The target is a bacterial protein with a cro/C1-type helix-turn-helix domain. Its binding site consists mainly of the N-terminal loop, the glutamate-bearing helix that follows, and a later loop and helix.

Target sequence: MSMKNPPHPGLVVLGECIEPFGLSITDAATALGVTRNTLSELVNGKRGISPEMAVRLAKVFGGTEDGWLVQQAHYELAQVRRDQIKVRRLHVA

Starting nanobody sequence: QVQLQESGGGLVQPGGSLRLSCAASGFTFSSVYMYWVRQAPEKGLEWVSTITRNGGKTYYKDSVKGRFTVSRDNAKNTLYLQMNSLKPEDAAQYYCAKYDYLSIDFGELLFSRGQGTQVTVSS

Here is the predicted structure of the unmutated complex.
Amino acid sequence: MSMKNPPHPGLVVLGECIEPFGLSITDAATALGVTRNTLSELVNGKRGISPEMAVRLAKVFGGTEDGWLVQQAHYELAQVRRDQIKVRRLHVA
Amino acid sequence: QVQLQESGGGLVQPGGSLRLSCAASGFTFSSVYMYWVRQAPEKGLEWVSTITRNGGKTYYKDSVKGRFTVSRDNAKNTLYLQMNSLKPEDAAQYYCAKYDYLSIDFGELLFSRGQGTQVTVSS
């Protein structure tokens, strides 16, 4: 079941990964092998889940690499202003 | 076994208010983030609000900020959503939810939710 208008993936990382393990941002960043600033930006919604971060999240907290990436992709698609994109379907003759 | 039961929906006029409740059992309520989601007819599930374990932070979709307030009472295992200044576009089945599993399968976050409570807004 996927949400049409999901929260930023960083909120999910904070609430479903970091906090349930009782980790500080600093300790979670160490576990993920990233800087504190990088993880802080992710959980505060200033940075998305990169492919490298998806691998790190899957290895440390679980889930699949693809699952983390698709969650980010769904979030980014939800930000698109579809009414401002005016294009037409092409058809093969 | 996770059980969530929403209540408090009803029919209100535009500008009216409702307070939704969600009774939780079968898990440690105080240890998880809780979510409100909603579904209008023929639409997908839409995230509405999130609240942290102790209620210290709350998050809202933009269109409900300033109108909706999520809260929780961990002693009573109950989640609340106060909805003020209701608009026709808020009409939906409202669900409380929690994630059941850390494993993310093809971009789907697995939620437990109740049967929901209907909110109808009509002039």
């Amino acid at each position: 079941m996927s949400m049409k208008n999901p929260p930023h993936p960083g909120l999910v990382v904070l609430g479903e990964c970091i906090e349930p393990f009782g980790l500080s941002i600093t300790d979670a960043a160490t576990a993920l092998g990233v800087t504190r600033n990088t993880l802080s930006e992710l959980v505060n919604g200033k940075r998305g889940i990169s492919p490298e971060m998806a691998v790190r999240l899957a290895k440390v907290f679980g889930g699949t690499e693809d699952g983390w990436l698709v969650q980010q992709a769904h979030y980014e698609l939800a930000q698109v202003r579809r009414d401002q994109i005016k294009v037409r379907r092409l058809h093969v003759a | 076994q996770v059980q969530l039961q929403e209540s408090g929906g009803g029919l209100v006029q535009p500008g009216g208010s409702l307070r939704l409740s969600c009774a939780a059992s079968g898990f440690t309520f105080s240890s998880v983030y809780m979510y409100w989601v909603r579904q209008a007819p023929e639409k997908g599930l839409e995230w509405v609000s999130t609240i942290t374990r102790n209620g210290g932070k709350t998050y809202y979709k933009d269109s409900v900020k300033g109108r909706f307030t999520v809260s929780r009472d961990n002693a009573k295992n109950t989640l609340y959503l106060q909805m003020n200044s209701l608009k026709p576009e808020d009409a939906a089945q409202y669900y409380c939810a929690k994630y059941d599993y850390l494993s993310i399968d093809f971009g789907e976050l697995l939620f437990s939710r109740g049967q929901g409570t209907q909110v109808t807004v009509s002039s």

Residues are numbered sequentially along each chain, without an antibody numbering scheme. All structures and binding effects here are computed rather than measured, and may be mistaken. Each design is made from and compared with the current lead, initially the starting nanobody.

How does R53H/L102I rate as a change to the binder?

Prediction: Neutral, most likely, so the lead stays. In CDR2, R53 forms a salt bridge with target E19, rests against it and hydrogen-bonds to its backbone. H53 makes only a hydrogen bond to E19, while the framework gains contacts with target N5. Binder residue 102 has no steady contact in either form. The salt bridge appears dispensable here.

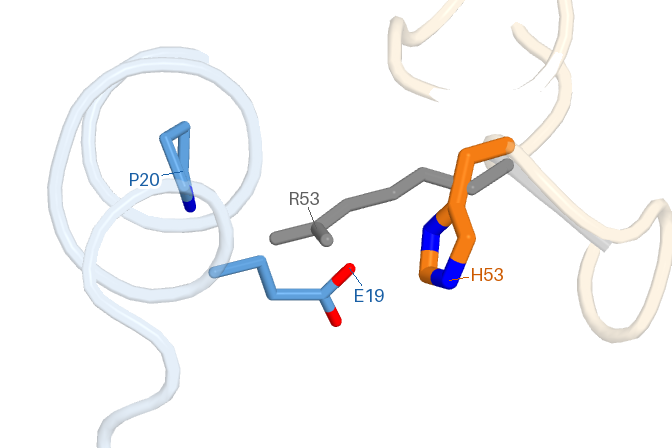
R53H beside target E19 and P20, with the old side chain gray, the new one orange and target residues blue. Only one of the repeated predictions is pictured each time, with dashes for its possible hydrogen bonds; the description keeps to bonds found in a majority of the models.

Where should Y35G/F106V rank against the current lead?

Prediction: Far below it. In the lead, Y35 of CDR1 hydrogen-bonds to target E16, and F106 of CDR3 only grazes target V70. The new design cannot be placed reliably on the target. Glycine cannot supply that side-chain bond, a plausible cause, although the two substitutions are not separated.

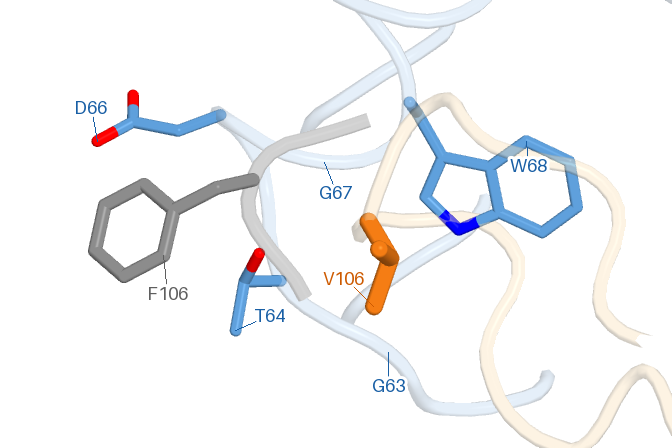
F106V, overlaid on the earlier pose, near target G63, T64, G67 and W68.

Does Y33R/I104E loosen the binder's hold?

Prediction: Yes, severely, and no dependable binding arrangement emerges. Y33 in CDR1 covers target L11, G15 and E19 and hydrogen-bonds to E19, while I104 in CDR3 lies against target G67 and W68. Charged replacements probably suit one or both of these largely nonpolar contacts poorly.

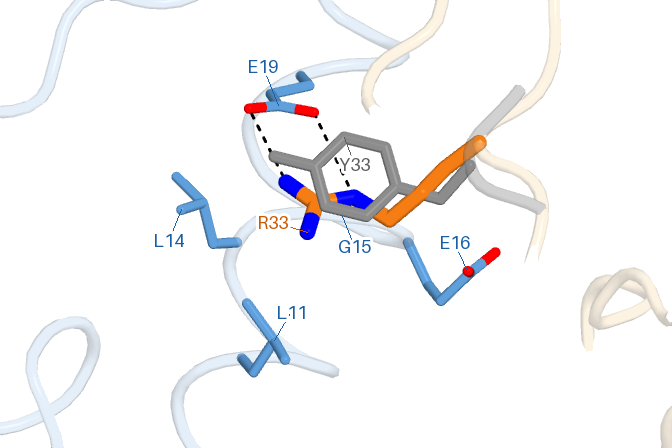
Y33R with target L11, G15, E16 and E19.

Does Y99M bind less well than the current lead?

Prediction: No, it binds better and becomes the lead. Both side chains at this CDR3 position touch target V12 and E16. Flexible methionine may fit there more easily, letting other residues settle: binder W47 gains a backbone hydrogen bond with target N5, and binder G107 gains one to target H74.

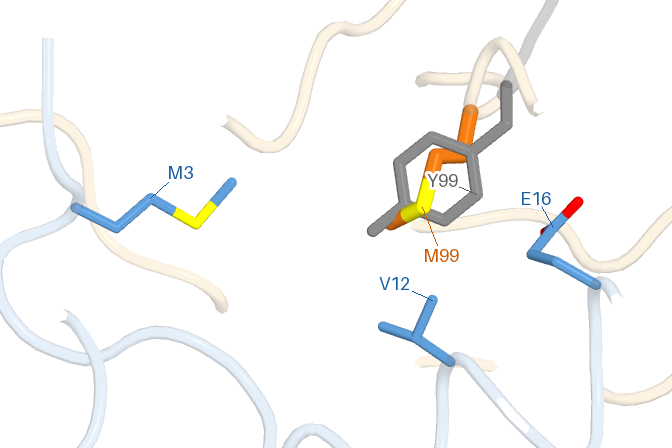
Y99M among target M3, V12 and E16.

Is Y35H/Y59P/L109W a stronger or weaker binder than the current lead?

Prediction: Weaker. H35 loses the bond to target E16, and P59 in CDR2 scarcely reaches target L11, where tyrosine rested. In CDR3, W109 keeps target V12 and trades Q71 for M3, P6 and P7. That broader contact does not seem to offset the losses.

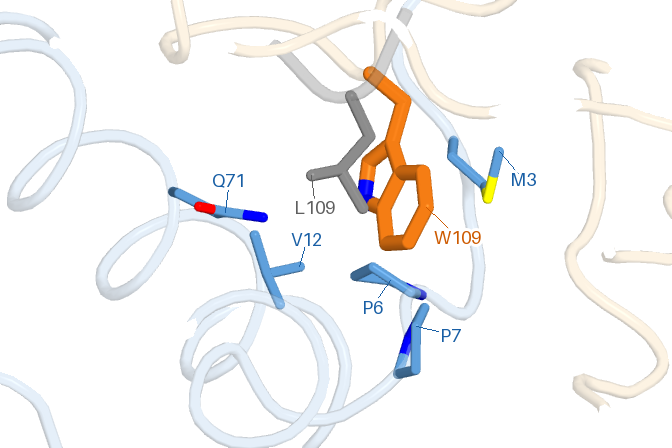
L109W with target M3, P6, P7, V12 and Q71.

How does Y35H/R53H rate as a change to binding?

Prediction: Very harmful, most likely, leaving no credible pose. The substitutions alter the binder's partners for both target E16 and E19. Since R53H was tolerated earlier, suspicion falls on Y35H or on the combination.

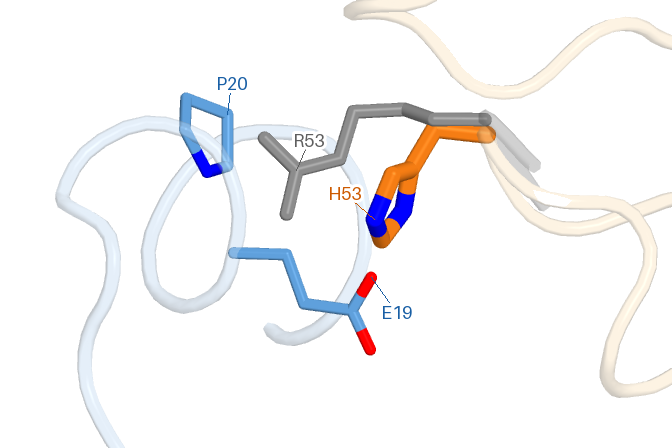
R53H next to target E19 and P20.

Where should V32Y/Y33W/D105Y rank against the current lead?

Prediction: Above it, and all three substitutions carry forward. W33 retains tyrosine's contacts with target G15 and E19, including the hydrogen bond, and also reaches L11 and L14. In CDR3, D105 only brushed target T64, whereas Y105 lies on target G63. Binder residue 32 makes no steady contact either way. Wider aromatic coverage may explain the gain, but no single substitution can be credited.

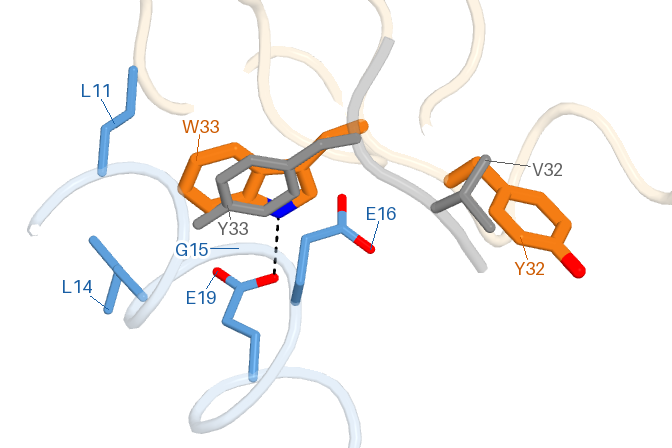
Y33W and V32Y with target L11, L14, G15 and E19.

Does W33H/R53K reduce the binder's hold?

Prediction: Yes, the hold is reduced. The smaller H33 keeps the hydrogen bond to target E19 but loses target L11. K53, though still positive, hardly meets E19. Reduced coverage of this helix may outweigh the new CDR3 backbone bonds to target Q71 and H74.

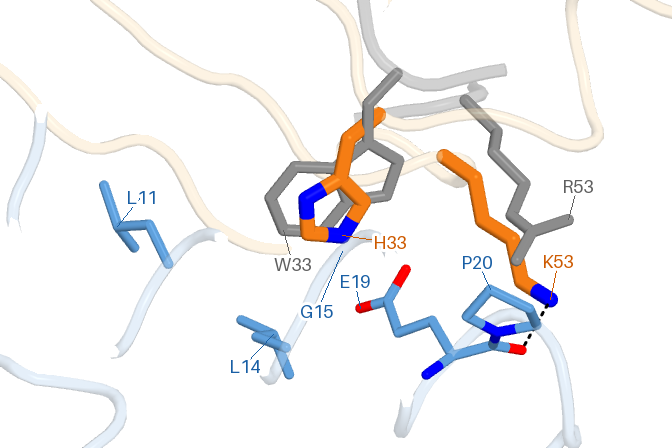
W33H and R53K with target L11, L14, G15 and E19.

Does Y35R bind less well than the current lead?

Prediction: Yes, far less well, with no trustworthy placement. Arginine might seem a natural partner for target E16, yet it fails to stand in for the hydrogen-bonding tyrosine. This single substitution suggests that the ring's shape and hydroxyl position matter more than opposite charge.

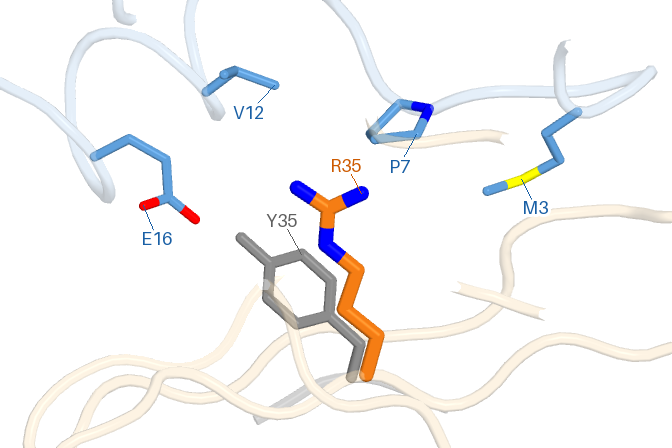
Y35R among target M3, P7, V12 and E16.

Is R53H/Y105N stronger or weaker than the current lead?

Prediction: Weaker. H53 gives up the salt bridge and backbone bond to target E19 and only skims it, while N105 loses the contact with target G63. Unlike in the first design, histidine makes no hydrogen bond here, so either loss could contribute.

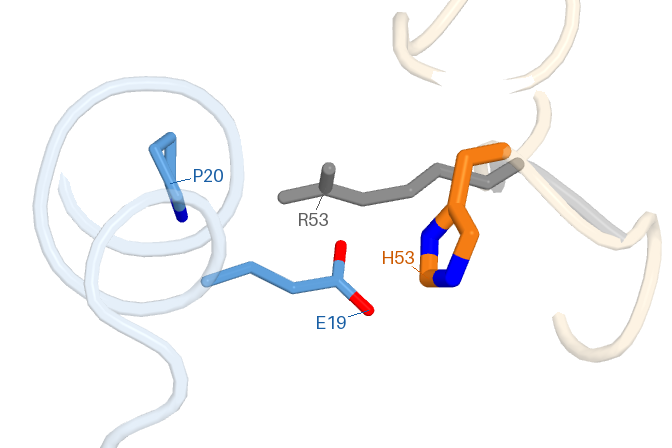
R53H alongside target E19 and P20.

How does Y35R/G107S/F111I rate as a change to binding?

Prediction: Very harmful, most likely, and its position on the target is unresolved. In the lead, Y35 bonds to target E16, G107 lightly touches the later target helix, and F111 rests on target M3. Y35R alone has a similar effect, so little can be inferred about the two CDR3 substitutions.

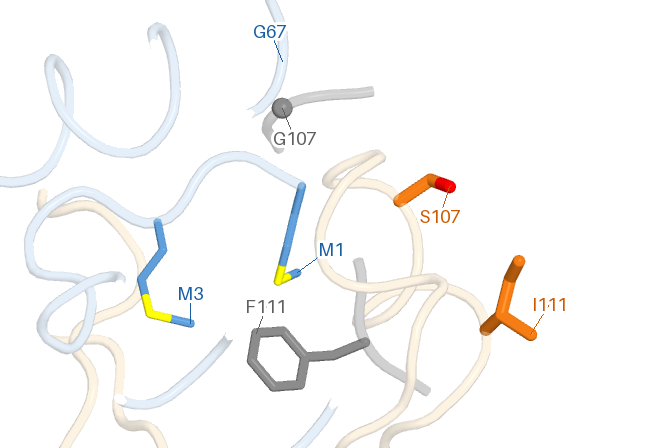
G107S and F111I, overlaid on the earlier pose, near target M1, M3 and G67.

Where should R53H/G107S rank against the current lead?

Prediction: Far below it. H53 again loses nearly all of arginine's contact with target E19. S107 presses on target V70, where glycine only skirted G67, V70, Q71 and H74. A side chain may hinder the loop's close approach, though the contacts do not explain so large a drop.

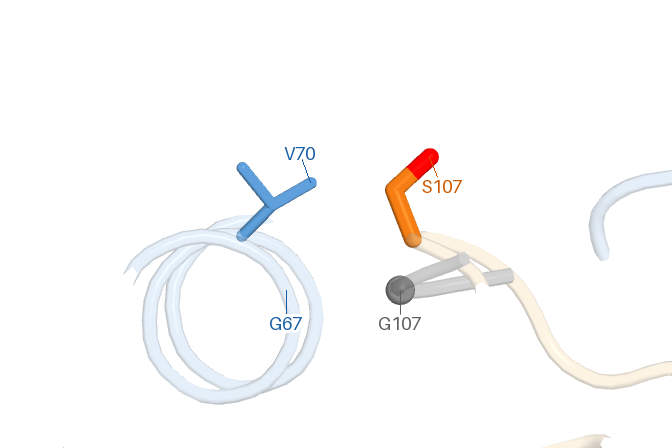
G107S beside target G67 and V70.

Does R53D/Y105E weaken the binder's hold?

Prediction: Yes, greatly. D53 puts a negative charge close to target E19, replacing a salt bridge with likely repulsion. E105 also loses tyrosine's contact with target G63, so both substitutions may be costly.

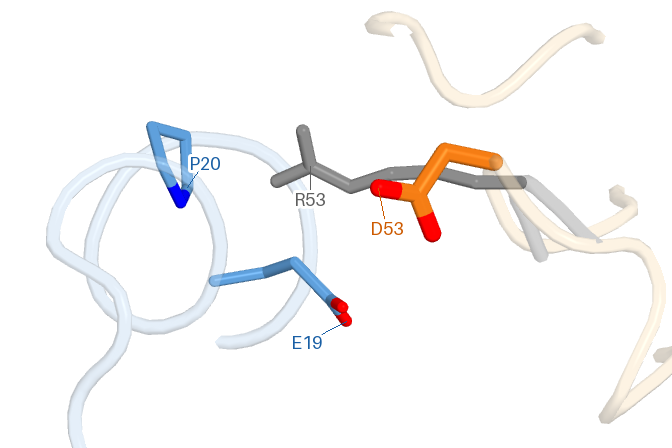
R53D near target E19 and P20.

Does Y32V/Y105D/G107P bind less well than the current lead?

Prediction: Yes, less well. V32, like Y32, has no steady contact, D105 loses target G63, and P107 settles on target G67. The pose shifts, separating binder I104 from target W68 and binder L109 from target P7. Rigid proline may reshape CDR3, but its effect is mixed with two reversions.

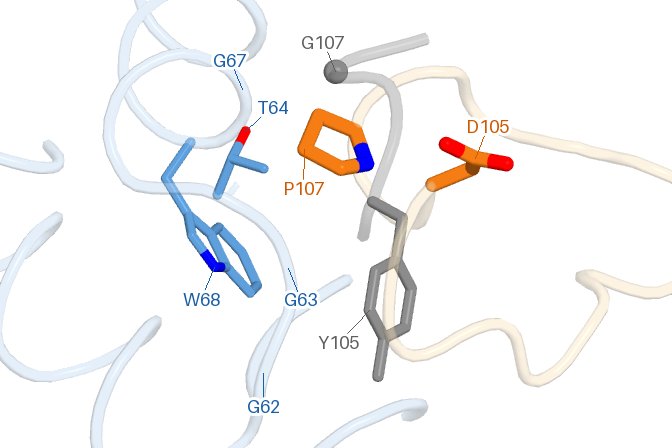
G107P and Y105D with target G63, T64, G67 and W68.

Is W33Y/R53N stronger or weaker than the current lead?

Prediction: Stronger, and it takes the lead. Y33 covers target L11, L14, G15 and E19 as tryptophan did, without the hydrogen bond. N53 gives up the salt bridge but still touches and hydrogen-bonds to E19, and binder Y105 gains a backbone bond to target T64. The two smaller residues may fit this helix better together.

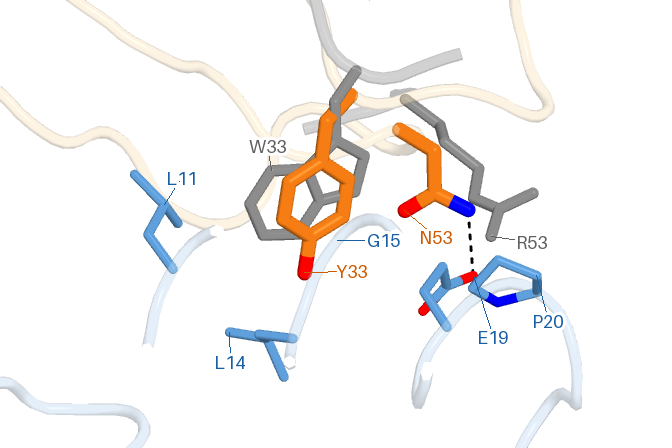
W33Y and R53N with target L11, L14, G15 and E19.

How does Y59D rate as a change to binding?

Prediction: Very harmful, most likely, with no convincing pose. Y59 leans on target L11, and a short, charged aspartate is probably a poor cover for that hydrophobic side chain.

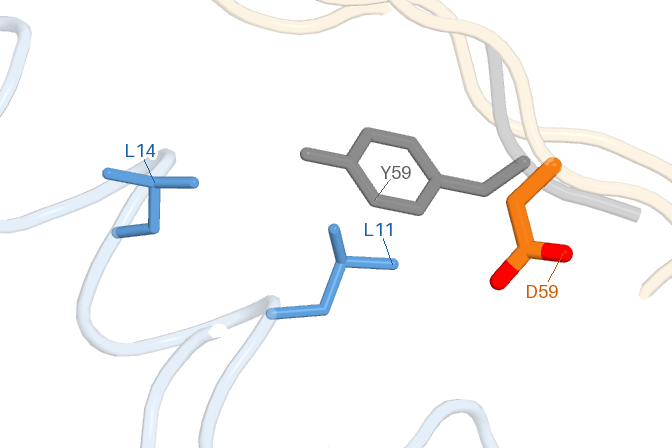
Y59D beside target L11 and L14.

The best design overall carries V32Y/R53N/Y99M/D105Y and is predicted to bind far better than the start, with moderate confidence in its modelled interface.

Its sequence: QVQLQESGGGLVQPGGSLRLSCAASGFTFSSYYMYWVRQAPEKGLEWVSTITNNGGKTYYKDSVKGRFTVSRDNAKNTLYLQMNSLKPEDAAQYYCAKMDYLSIYFGELLFSRGQGTQVTVSS

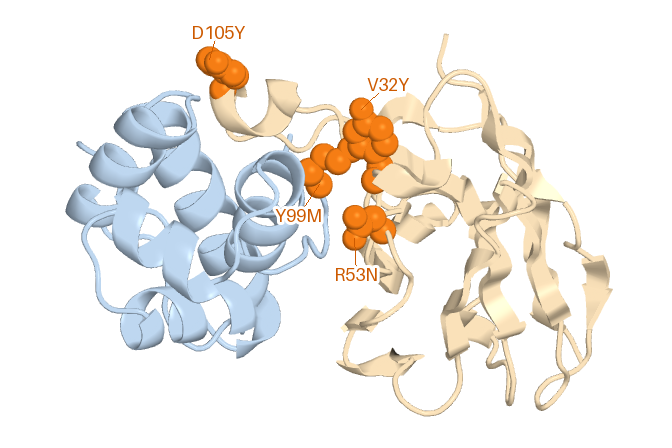
The final complex, with the target pale blue, the binder pale orange and side chains that differ from the start as orange spheres.

Against the target's L11 to E19 helix, the predictions favor aromatic cover: tyrosine or tryptophan at binder position 33 and tyrosine at 59. They prefer methionine to tyrosine at 99, against target V12 and E16, and a hydrogen-bond donor such as asparagine at 53, which needs no positive charge to engage target E19. They also favor keeping binder Y35, since every design replacing it fares worse, although its bond to target E16 is not evident in the final model.

Elsewhere, the favored binder pairs the backbone of framework L45 and W47 with target K4 and N5. Its CDR3 sets hydrophobic I104 against target W68, Y105 against G63, L109 against P7 and Q71, and F111 against M3, and keeps glycine at 107. The clearest things to avoid are arginine at 35 and aspartate at 59. Designs with several substitutions also argue, less directly, against arginine at 33, acidic residues at 53, 104 or 105, and serine or proline at 107.